# Reviewing a minibinder against a 3-hydroxyacyl-CoA dehydrogenase domain

The binder covered a mostly helical face of its target, a 3-hydroxyacyl-CoA dehydrogenase C-terminal domain-containing protein from Bacteroidota. Nonpolar side chains lined the middle of this face, with acidic and basic groups around the rim. All structures and binding outcomes described here were computed, and none was measured.

Target sequence: MEVSFLNPDDEKVLSLLAEKLKWSYLRVEDRVGMVTPRVIMMIINEACFTLQEGTASKEDIDKAMKLGTNYPFGPFEWCDRIGIKQVYETLEAIWNDTHDERYKICPLLKTRYFRKESFY

Starting binder, 86 residues: GRSALDELMAKVYRSASRRPEDGEDLAEVRREGLELQDELFERLAEAPPDSPEELELERALGVVMSRVLTVLVREEAERRRRRRAS

In silico complex, binder last:
């Protein structure tokens, strides 16, 4: 798993995330299971927007994702495994470098970061 | 080639919305999203490390999976509403 274009500090964080997520490549087709840190960050951020809207509980969001994609973890489970600090700071770095709307941080995630709270 | 990659990107970004619009066929959006995920993974496995192509593919995959997540959650919420209404 390879990480690119971030400054050295961000690259180090992404390398640690890649190691923590290595085992997520368990699907029968190897290619489908290779999820990069940037993709995971986007999925976590979108899950936070979904939770903030009140559409479903965090448990139901994680379950829906696992059942629908056969991923080994749902977005909030991944966030807790990675650590809220690393997730937030990685998203912040990507947003600052790109200003891509897909990386604009969900207020719910930002609040959890400042309170140093995991989802479970 | 590059033109094949451009066609894939066009398919990914055809929808302007991060989320499925009202009236969209959720099962079809999910099916299309998972097919695009597979195509993007194939190209990611072949992309040069740390290349602009790798970055483009990763961004596209994030877009696709964000929509898939939204569809999966909406489908589950709809199933729960039907059970509670019975």
């Amino acid at each position: 798993m390879e990480v690119s274009f971030l400054n050295p500090d961000d690259e180090k964080v992404l390398s640690l995330l890649a190691e923590k997520l290595k085992w997520s490549y368990l699907r029968v087709e190897d290619r489908v299971g290779m999820v990069t840190p940037r993709v995971i960050m986007m999925i976590i951020n979108e899950a936070c927007f979904t939770l903030q809207e009140g559409t479903a509980s965090k448990e139901d969001i994680d379950k829906a994702m696992k059942l629908g994609t056969n991923y080994p973890f749902g977005p909030f489970e991944w966030c807790d495994r990675i650590g809220i600090k690393q997730v937030y700071e990685t998203l912040e770095a990507i947003w600052n470098d790109t200003h891509d709307e897909r990386y604009k941080i969900c207020p719910l995630l930002k609040t959890r970061y400042f309170r140093k709270e995991s989802f479970y | 080639g590059r033109s094949a990659l451009d066609e894939l990107m066009a398919k990914v970004y055809r929808s302007a919305s991060r989320r499925p619009e009202d009236g969209e066929d959720l099962a079809e959006v999910r099916r299309e999203g998972l097919e695009l995920q597979d195509e993007l993974f194939e190209r990611l496995a072949e992309a040069p490390p740390d290349s602009p192509e790798e970055l483009e593919l990763e961004r596209a995959l994030g877009v696709v999976m964000s929509r898939v997540l939204t569809v999966l959650v909406r489908e589950e919420a709809e199933r729960r509403r039907r059970r509670r209404a019975s």

The binder's third helix supplied most of the initial interface, laying L61, M65, L69, L72 and V73 along the nonpolar strip. Its second helix and the loop before it added contacts alongside. Each variant was made from the template, meaning the best design up to that point.

## R to E at position 18, R to A at position 19

On a quick pass, these two loop mutations seemed to hurt predicted binding, and the template stayed as it was. Both arginines had formed salt bridges with target E46, and binder R19 had also reached target E53 and T50. Neither replacement held a lasting contact. Removing positive charge beside an acidic patch was the likely cost, though the two mutations could not be judged separately.

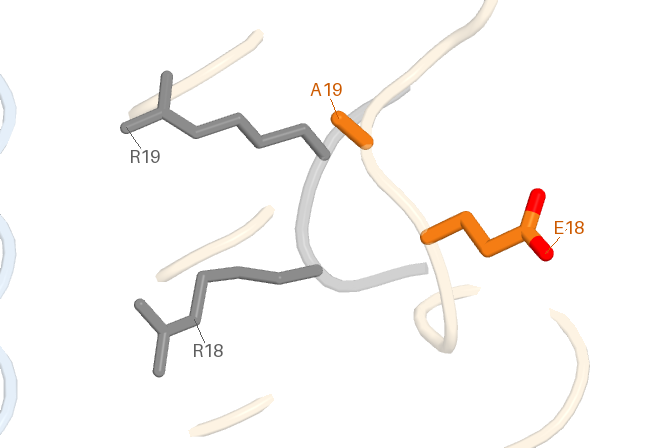
R to E at position 18 and R to A at position 19, with the old binder overlaid on the new pose, old side chains gray, new ones orange and no target residue (otherwise blue) near enough to draw. These views use one predicted model apiece and draw its polar contacts as dashes; the text follows the consensus of the predictions, so the two can differ.

## D to E at position 50, E to D at position 54, E to A at position 58

Once these mutations were made, the binder was predicted to grip far more loosely than the template, and they were dropped. Binder E58 had hydrogen-bonded to target T36 and paired with target R38, which alanine cannot do. The other two positions had made little or no contact. That pointed to position 58, but the variant had no reliable pose in which to check.

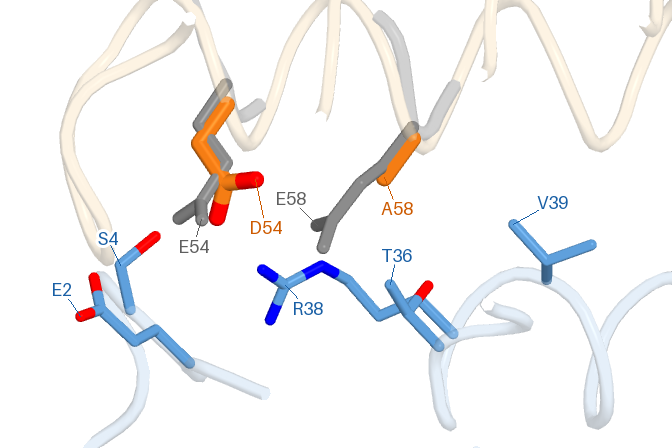
E to A at position 58 and E to D at position 54, overlaid on the earlier pose near target T36, R38 and V39.

## Q to I at position 37, L to I at position 69

The two isoleucines modeled here appeared to impair binding severely and were not kept. Binder Q37 had hydrogen-bonded to target Y71, while binder L69 had rested against target E46, A47 and M65. Isoleucine has no polar group for that bond, and it branches closer to the backbone than leucine. Either difference could have mattered, and the variant's placement was too uncertain to tell.

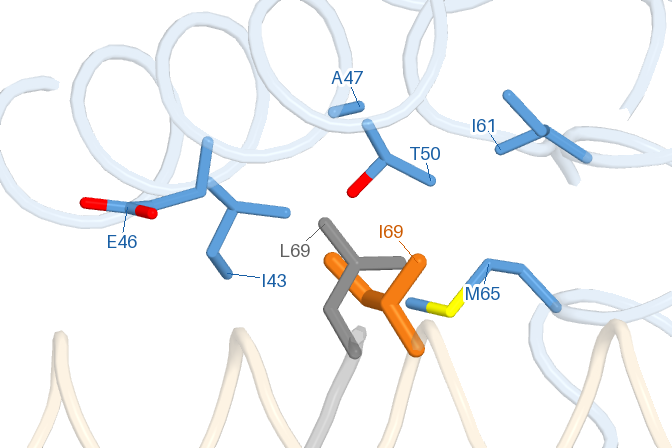
L to I at position 69, among target I43, E46, A47 and M65.

## R to K at position 19, L to M at position 69

These mutations left the binder's predicted grip about as it was, so the template stood. Binder K19 retained the salt bridge to target E53 but lost the arginine's links to E46 and T50. Binder M69 kept the leucine's partners and added target I43, suggesting that a flexible nonpolar chain also fitted there.

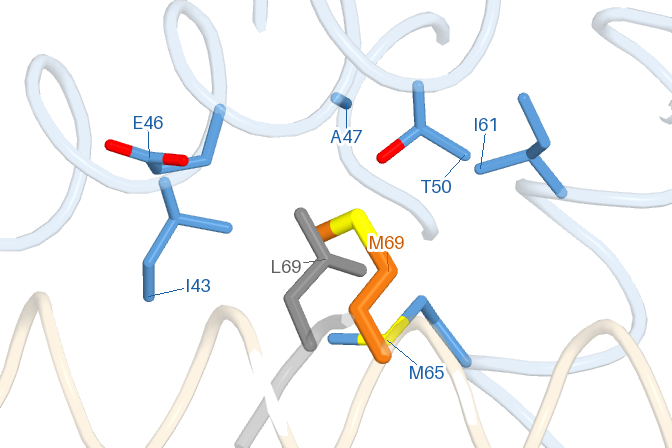
L to M at position 69, among target I43, E46, A47 and M65.

## R to Y at position 59, T to R at position 70

At first look, this pair seemed to help predicted binding, and the variant became the template. Binder R59 had formed a salt bridge with target D100. The tyrosine instead lay against target M42, D100, R102 and Y103, hydrogen-bonding to D100 and R102. Binder T70 had only grazed target E46, whereas the longer arginine paired with E46 and E53 and hydrogen-bonded to T50.

A broad ring and a positive charge at the acidic patch were both plausible contributors. Meanwhile, binder R18 lost its salt bridge to target E46, and binder R19 its bridge to E53, as though the new arginine had taken over part of their role.

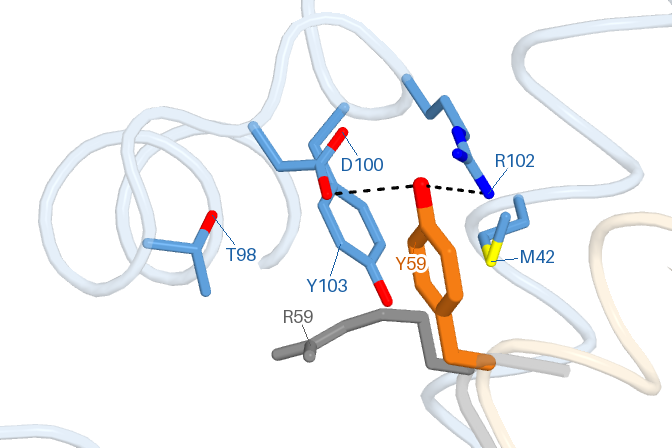
R to Y at position 59, beside target M42, D100, R102 and Y103.

## D to S at position 38, M to I at position 65, L to V at position 69

With these mutations in place, the expected hold was far looser than the template's, and the variant was discarded. Binder L69 had touched target A47, I61 and M65, but the shorter valine reached only M65. Binder I65 still met target I43 and Y71, and position 38 gave up only marginal contacts. The binder also shifted, separating its Y59 from target D100. Poorer filling of the nonpolar strip may have contributed.

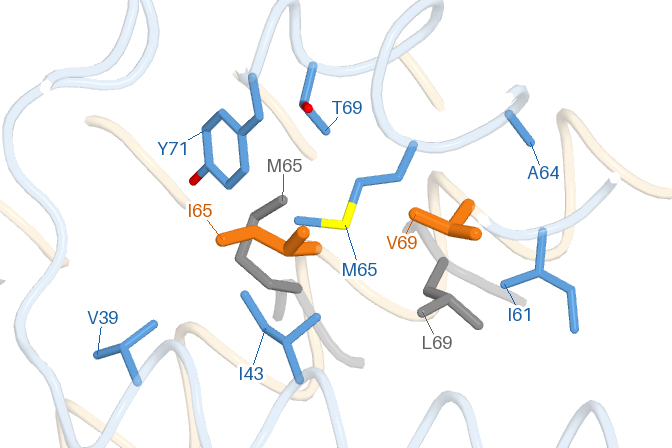
L to V at position 69 and M to I at position 65, with target I43, I61, M65 and Y71.

## D to K at position 38, M to K at position 65

As modeled, the two lysines appeared to weaken binding greatly, and neither was retained. Binder K38 made no stable contact where the aspartate had made faint ones. Binder K65 lay against target V39 and I43 and hydrogen-bonded to Y71, but the pose moved and binder Q37 lost its own bond to that tyrosine. Placing a charge in the methionine's nonpolar site probably cost more than the new bond returned.

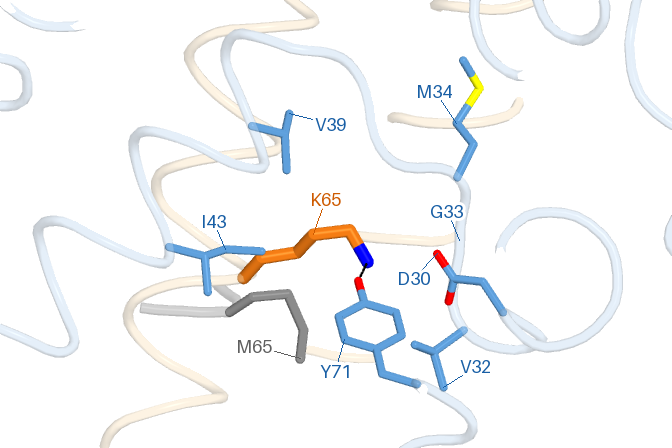
M to K at position 65, near target V39, I43 and Y71.

## L to R at position 34, D to K at position 50, E to Y at position 58

Altering these three positions loosened the predicted grip sharply, so the template was unchanged. Binder L34 had only brushed the target, and D50 had no lasting contact. Tyrosine at position 58 removed the charge that had paired with target R38 and added bulk. This was a reasonable suspect, although no dependable pose emerged.

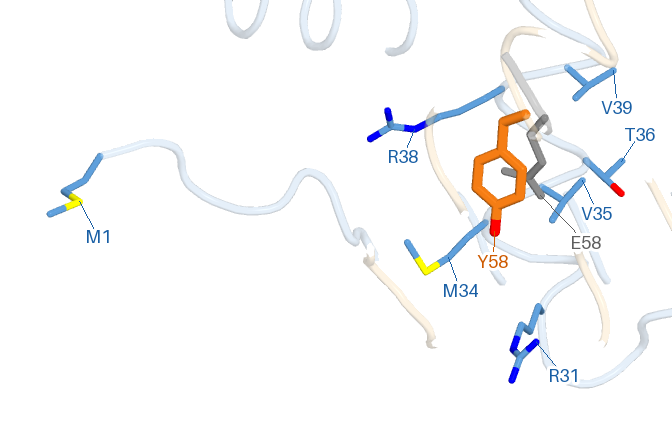
E to Y at position 58, near target T36, R38 and V39.

## L to I at position 55, R to Y at position 80

A quick assessment suggested that this pair hurt predicted binding badly, and it was set aside. Binder L55 had leaned on target R38, and binder R80 had formed a salt bridge with target D60. Neither replacement kept its contact, and binder F41 came away from target G33. The third helix may have lost support near both ends at once.

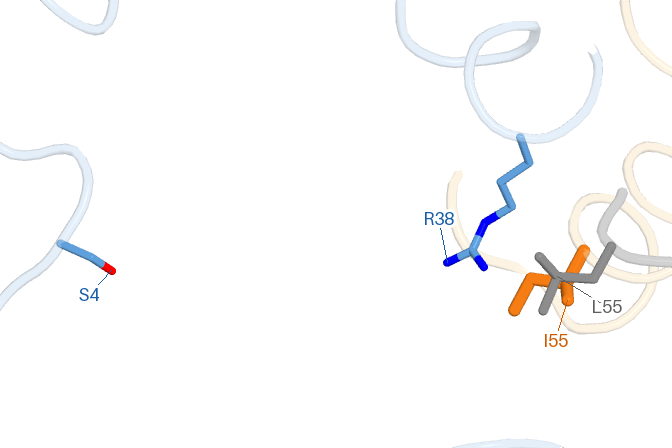
L to I at position 55, with target S4 and R38.

## S to T at position 66, L to V at position 72

Once both mutations were made, the binder was predicted to grip more tightly, and it became the template. Binder T66 kept the serine's contact with target E46 and added M42, plausibly through its extra methyl group. Binder V72 met target A64, M65 and G68, just as leucine had. Elsewhere, binder R30 gained target G68 while binder V73 lost target T50. Neither mutation was tested alone.

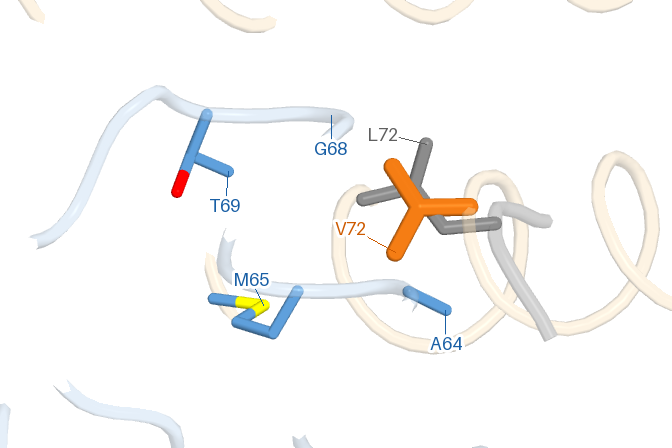
L to V at position 72, against target A64, M65, G68 and T69.

## Y to E at position 13, E to D at position 58

The pair modeled here appeared to leave binding essentially unaffected and was not adopted. Position 13 had no settled contact before or after. Binder D58 preserved the hydrogen bond to target T36 and the salt bridge to R38, so a shorter acid seemed sufficient.

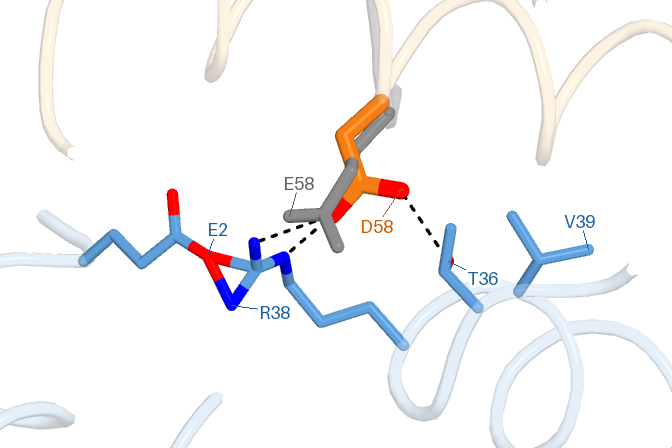
E to D at position 58, with target T36, R38 and V39.

## Q to R at position 37, E to W at position 54, A to V at position 77

These mutations tightened the predicted grip, and all three entered the template. The contacts did not explain the gain. Binder R37 traded the hydrogen bond to target Y71 for glancing contacts, binder W54 found no regular partner, and binder V77 only skimmed target T55 and A56. Binder D38 also lost a salt bridge with target R31.

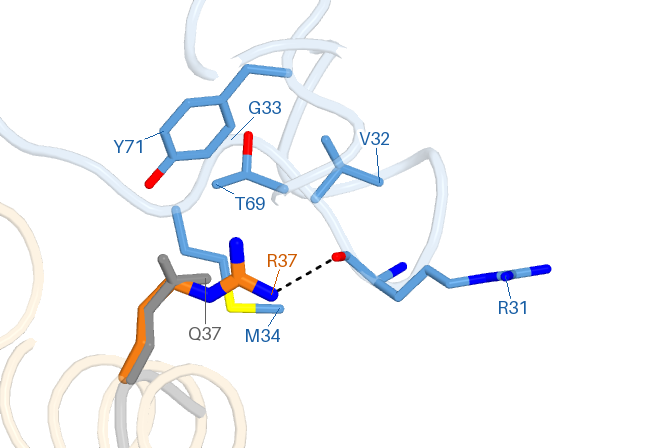
Q to R at position 37, near target R31, M34, T69 and Y71.

## Y to E at position 13, F to E at position 41

On a quick pass, the two glutamates seemed neutral for predicted binding, and the template stood. Binder F41 had touched target R27 and M34, whereas E41 touched G33 and M34. Binder E13 gained a hydrogen bond to the backbone of target M1. New contacts at that end of the target may have balanced losses elsewhere, including the contact between binder Y59 and target Y103.

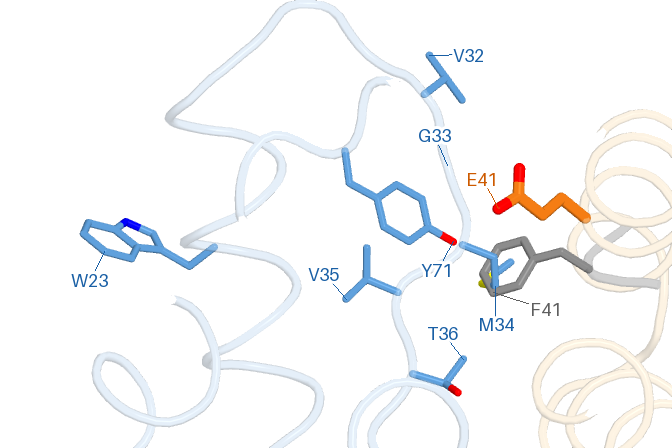
F to E at position 41, beside target G33, M34 and V35.

## G to S at position 1, F to E at position 41, E to D at position 58

With these mutations made, the binder was expected to hold about as tightly as the template, which it did not replace. Position 1 stayed out of the interface. Binder E41 exchanged the ring's packing for contact with target G33 and a hydrogen bond to the M34 backbone. Binder D58 kept the polar links to target T36 and R38.

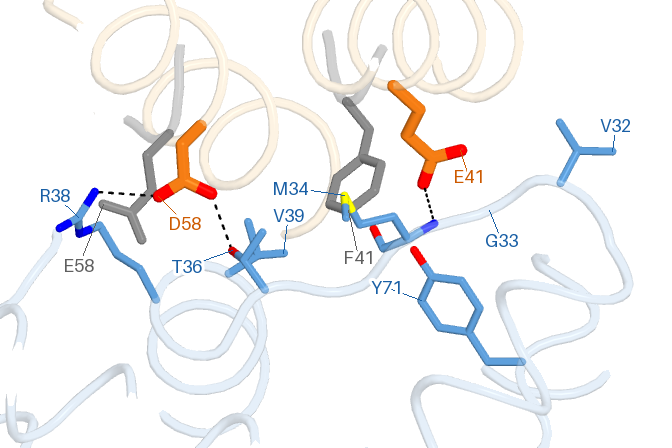
E to D at position 58 and F to E at position 41, with target G33, M34, T36 and R38.

## E to R at position 56, R to A at position 82

In the model, these mutations appeared to make little difference to binding and were not carried forward. Neither position engaged the target consistently before or after, which fitted the result.

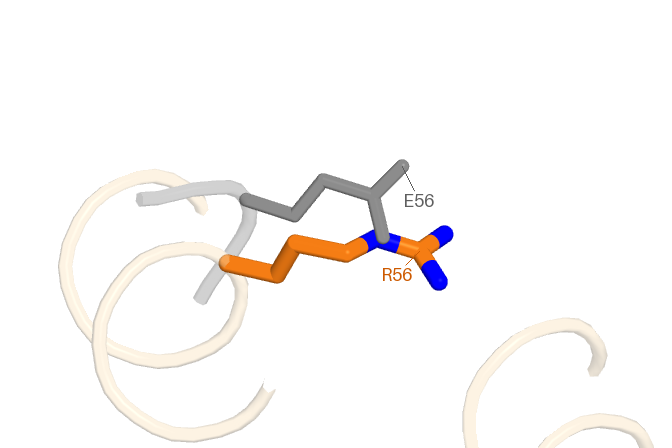
E to R at position 56, with no target residue near enough to draw.

## S to R at position 17, E to A at position 76

The binder's predicted grip stayed much the same after these mutations, and the template was retained. Position 17 had no persistent contact in either form. Binder E76 had paired with target K63 but also sat near the negative charge of target D60, while alanine merely grazed target A64. Removing an attraction and a repulsion together may have evened out.

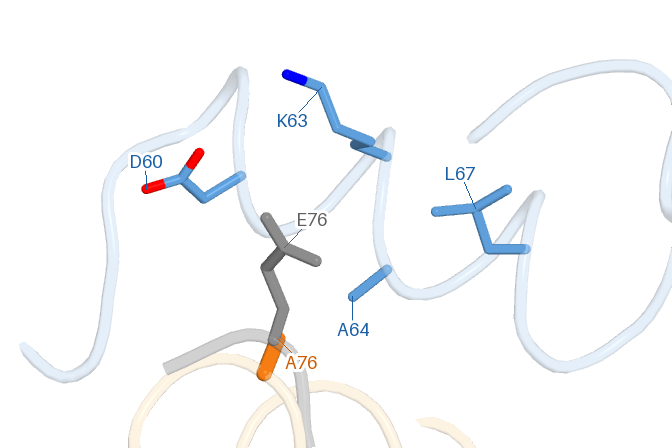
E to A at position 76, near target D60, K63 and A64.

## F to E at position 41, E to D at position 58

Taken by itself, this pair seemed neutral for predicted binding and was not adopted. Binder E41 touched target G33 in place of R27 and M34. Binder D58 kept its hydrogen bond to target T36 but lost contact with R38, suggesting that the salt bridge was dispensable in this setting.

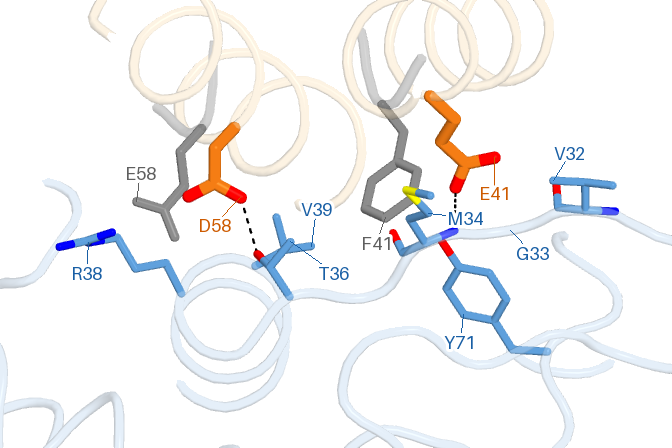
E to D at position 58 and F to E at position 41, near target G33, M34, T36 and R38.

## The resulting design and the target's preferences

The best design overall came from the variant that introduced Q to R at position 37, E to W at position 54 and A to V at position 77. It had inherited R to Y at position 59, T to R at position 70, S to T at position 66 and L to V at position 72. It was predicted to bind far better than the starting design, with a confidently modeled interface.

Final sequence: GRSALDELMAKVYRSASRRPEDGEDLAEVRREGLELRDELFERLAEAPPDSPEWLELEYALGVVMTRVLRVVVREEVERRRRRRAS

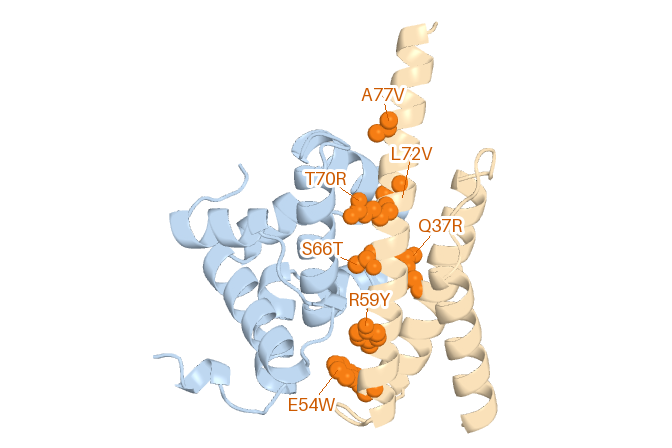
The whole final complex, with the target pale blue, the binder pale orange and side chains that differ from the start as orange spheres.

The predictions favored a helix with a nonpolar face, here binder L61, M65, L69, V72 and V73, covering target V39, I43, A47, I61, A64 and M65. Leucine or methionine suited binder position 69, while valine was enough at 72 when accompanied by threonine at 66.

Around that core, they favored an acid at binder position 58 beside target T36 and R38, and a tyrosine at 59 against target D100, R102 and Y103. Arginine at binder position 70 complemented target E46 and E53, and arginine at 80 complemented target D60. Binder positions 1, 13, 17, 41, 56, 76 and 82 tolerated the replacements tried.

The predictions argued against lysine at binder position 65, isoleucine or valine at 69, loss of the acid at 58, and replacing L55 and R80 together. Stripping the positive charge from positions 18 and 19 was also unfavorable in the starting design. Every variant combined mutations, so these preferences for individual positions remained inferences.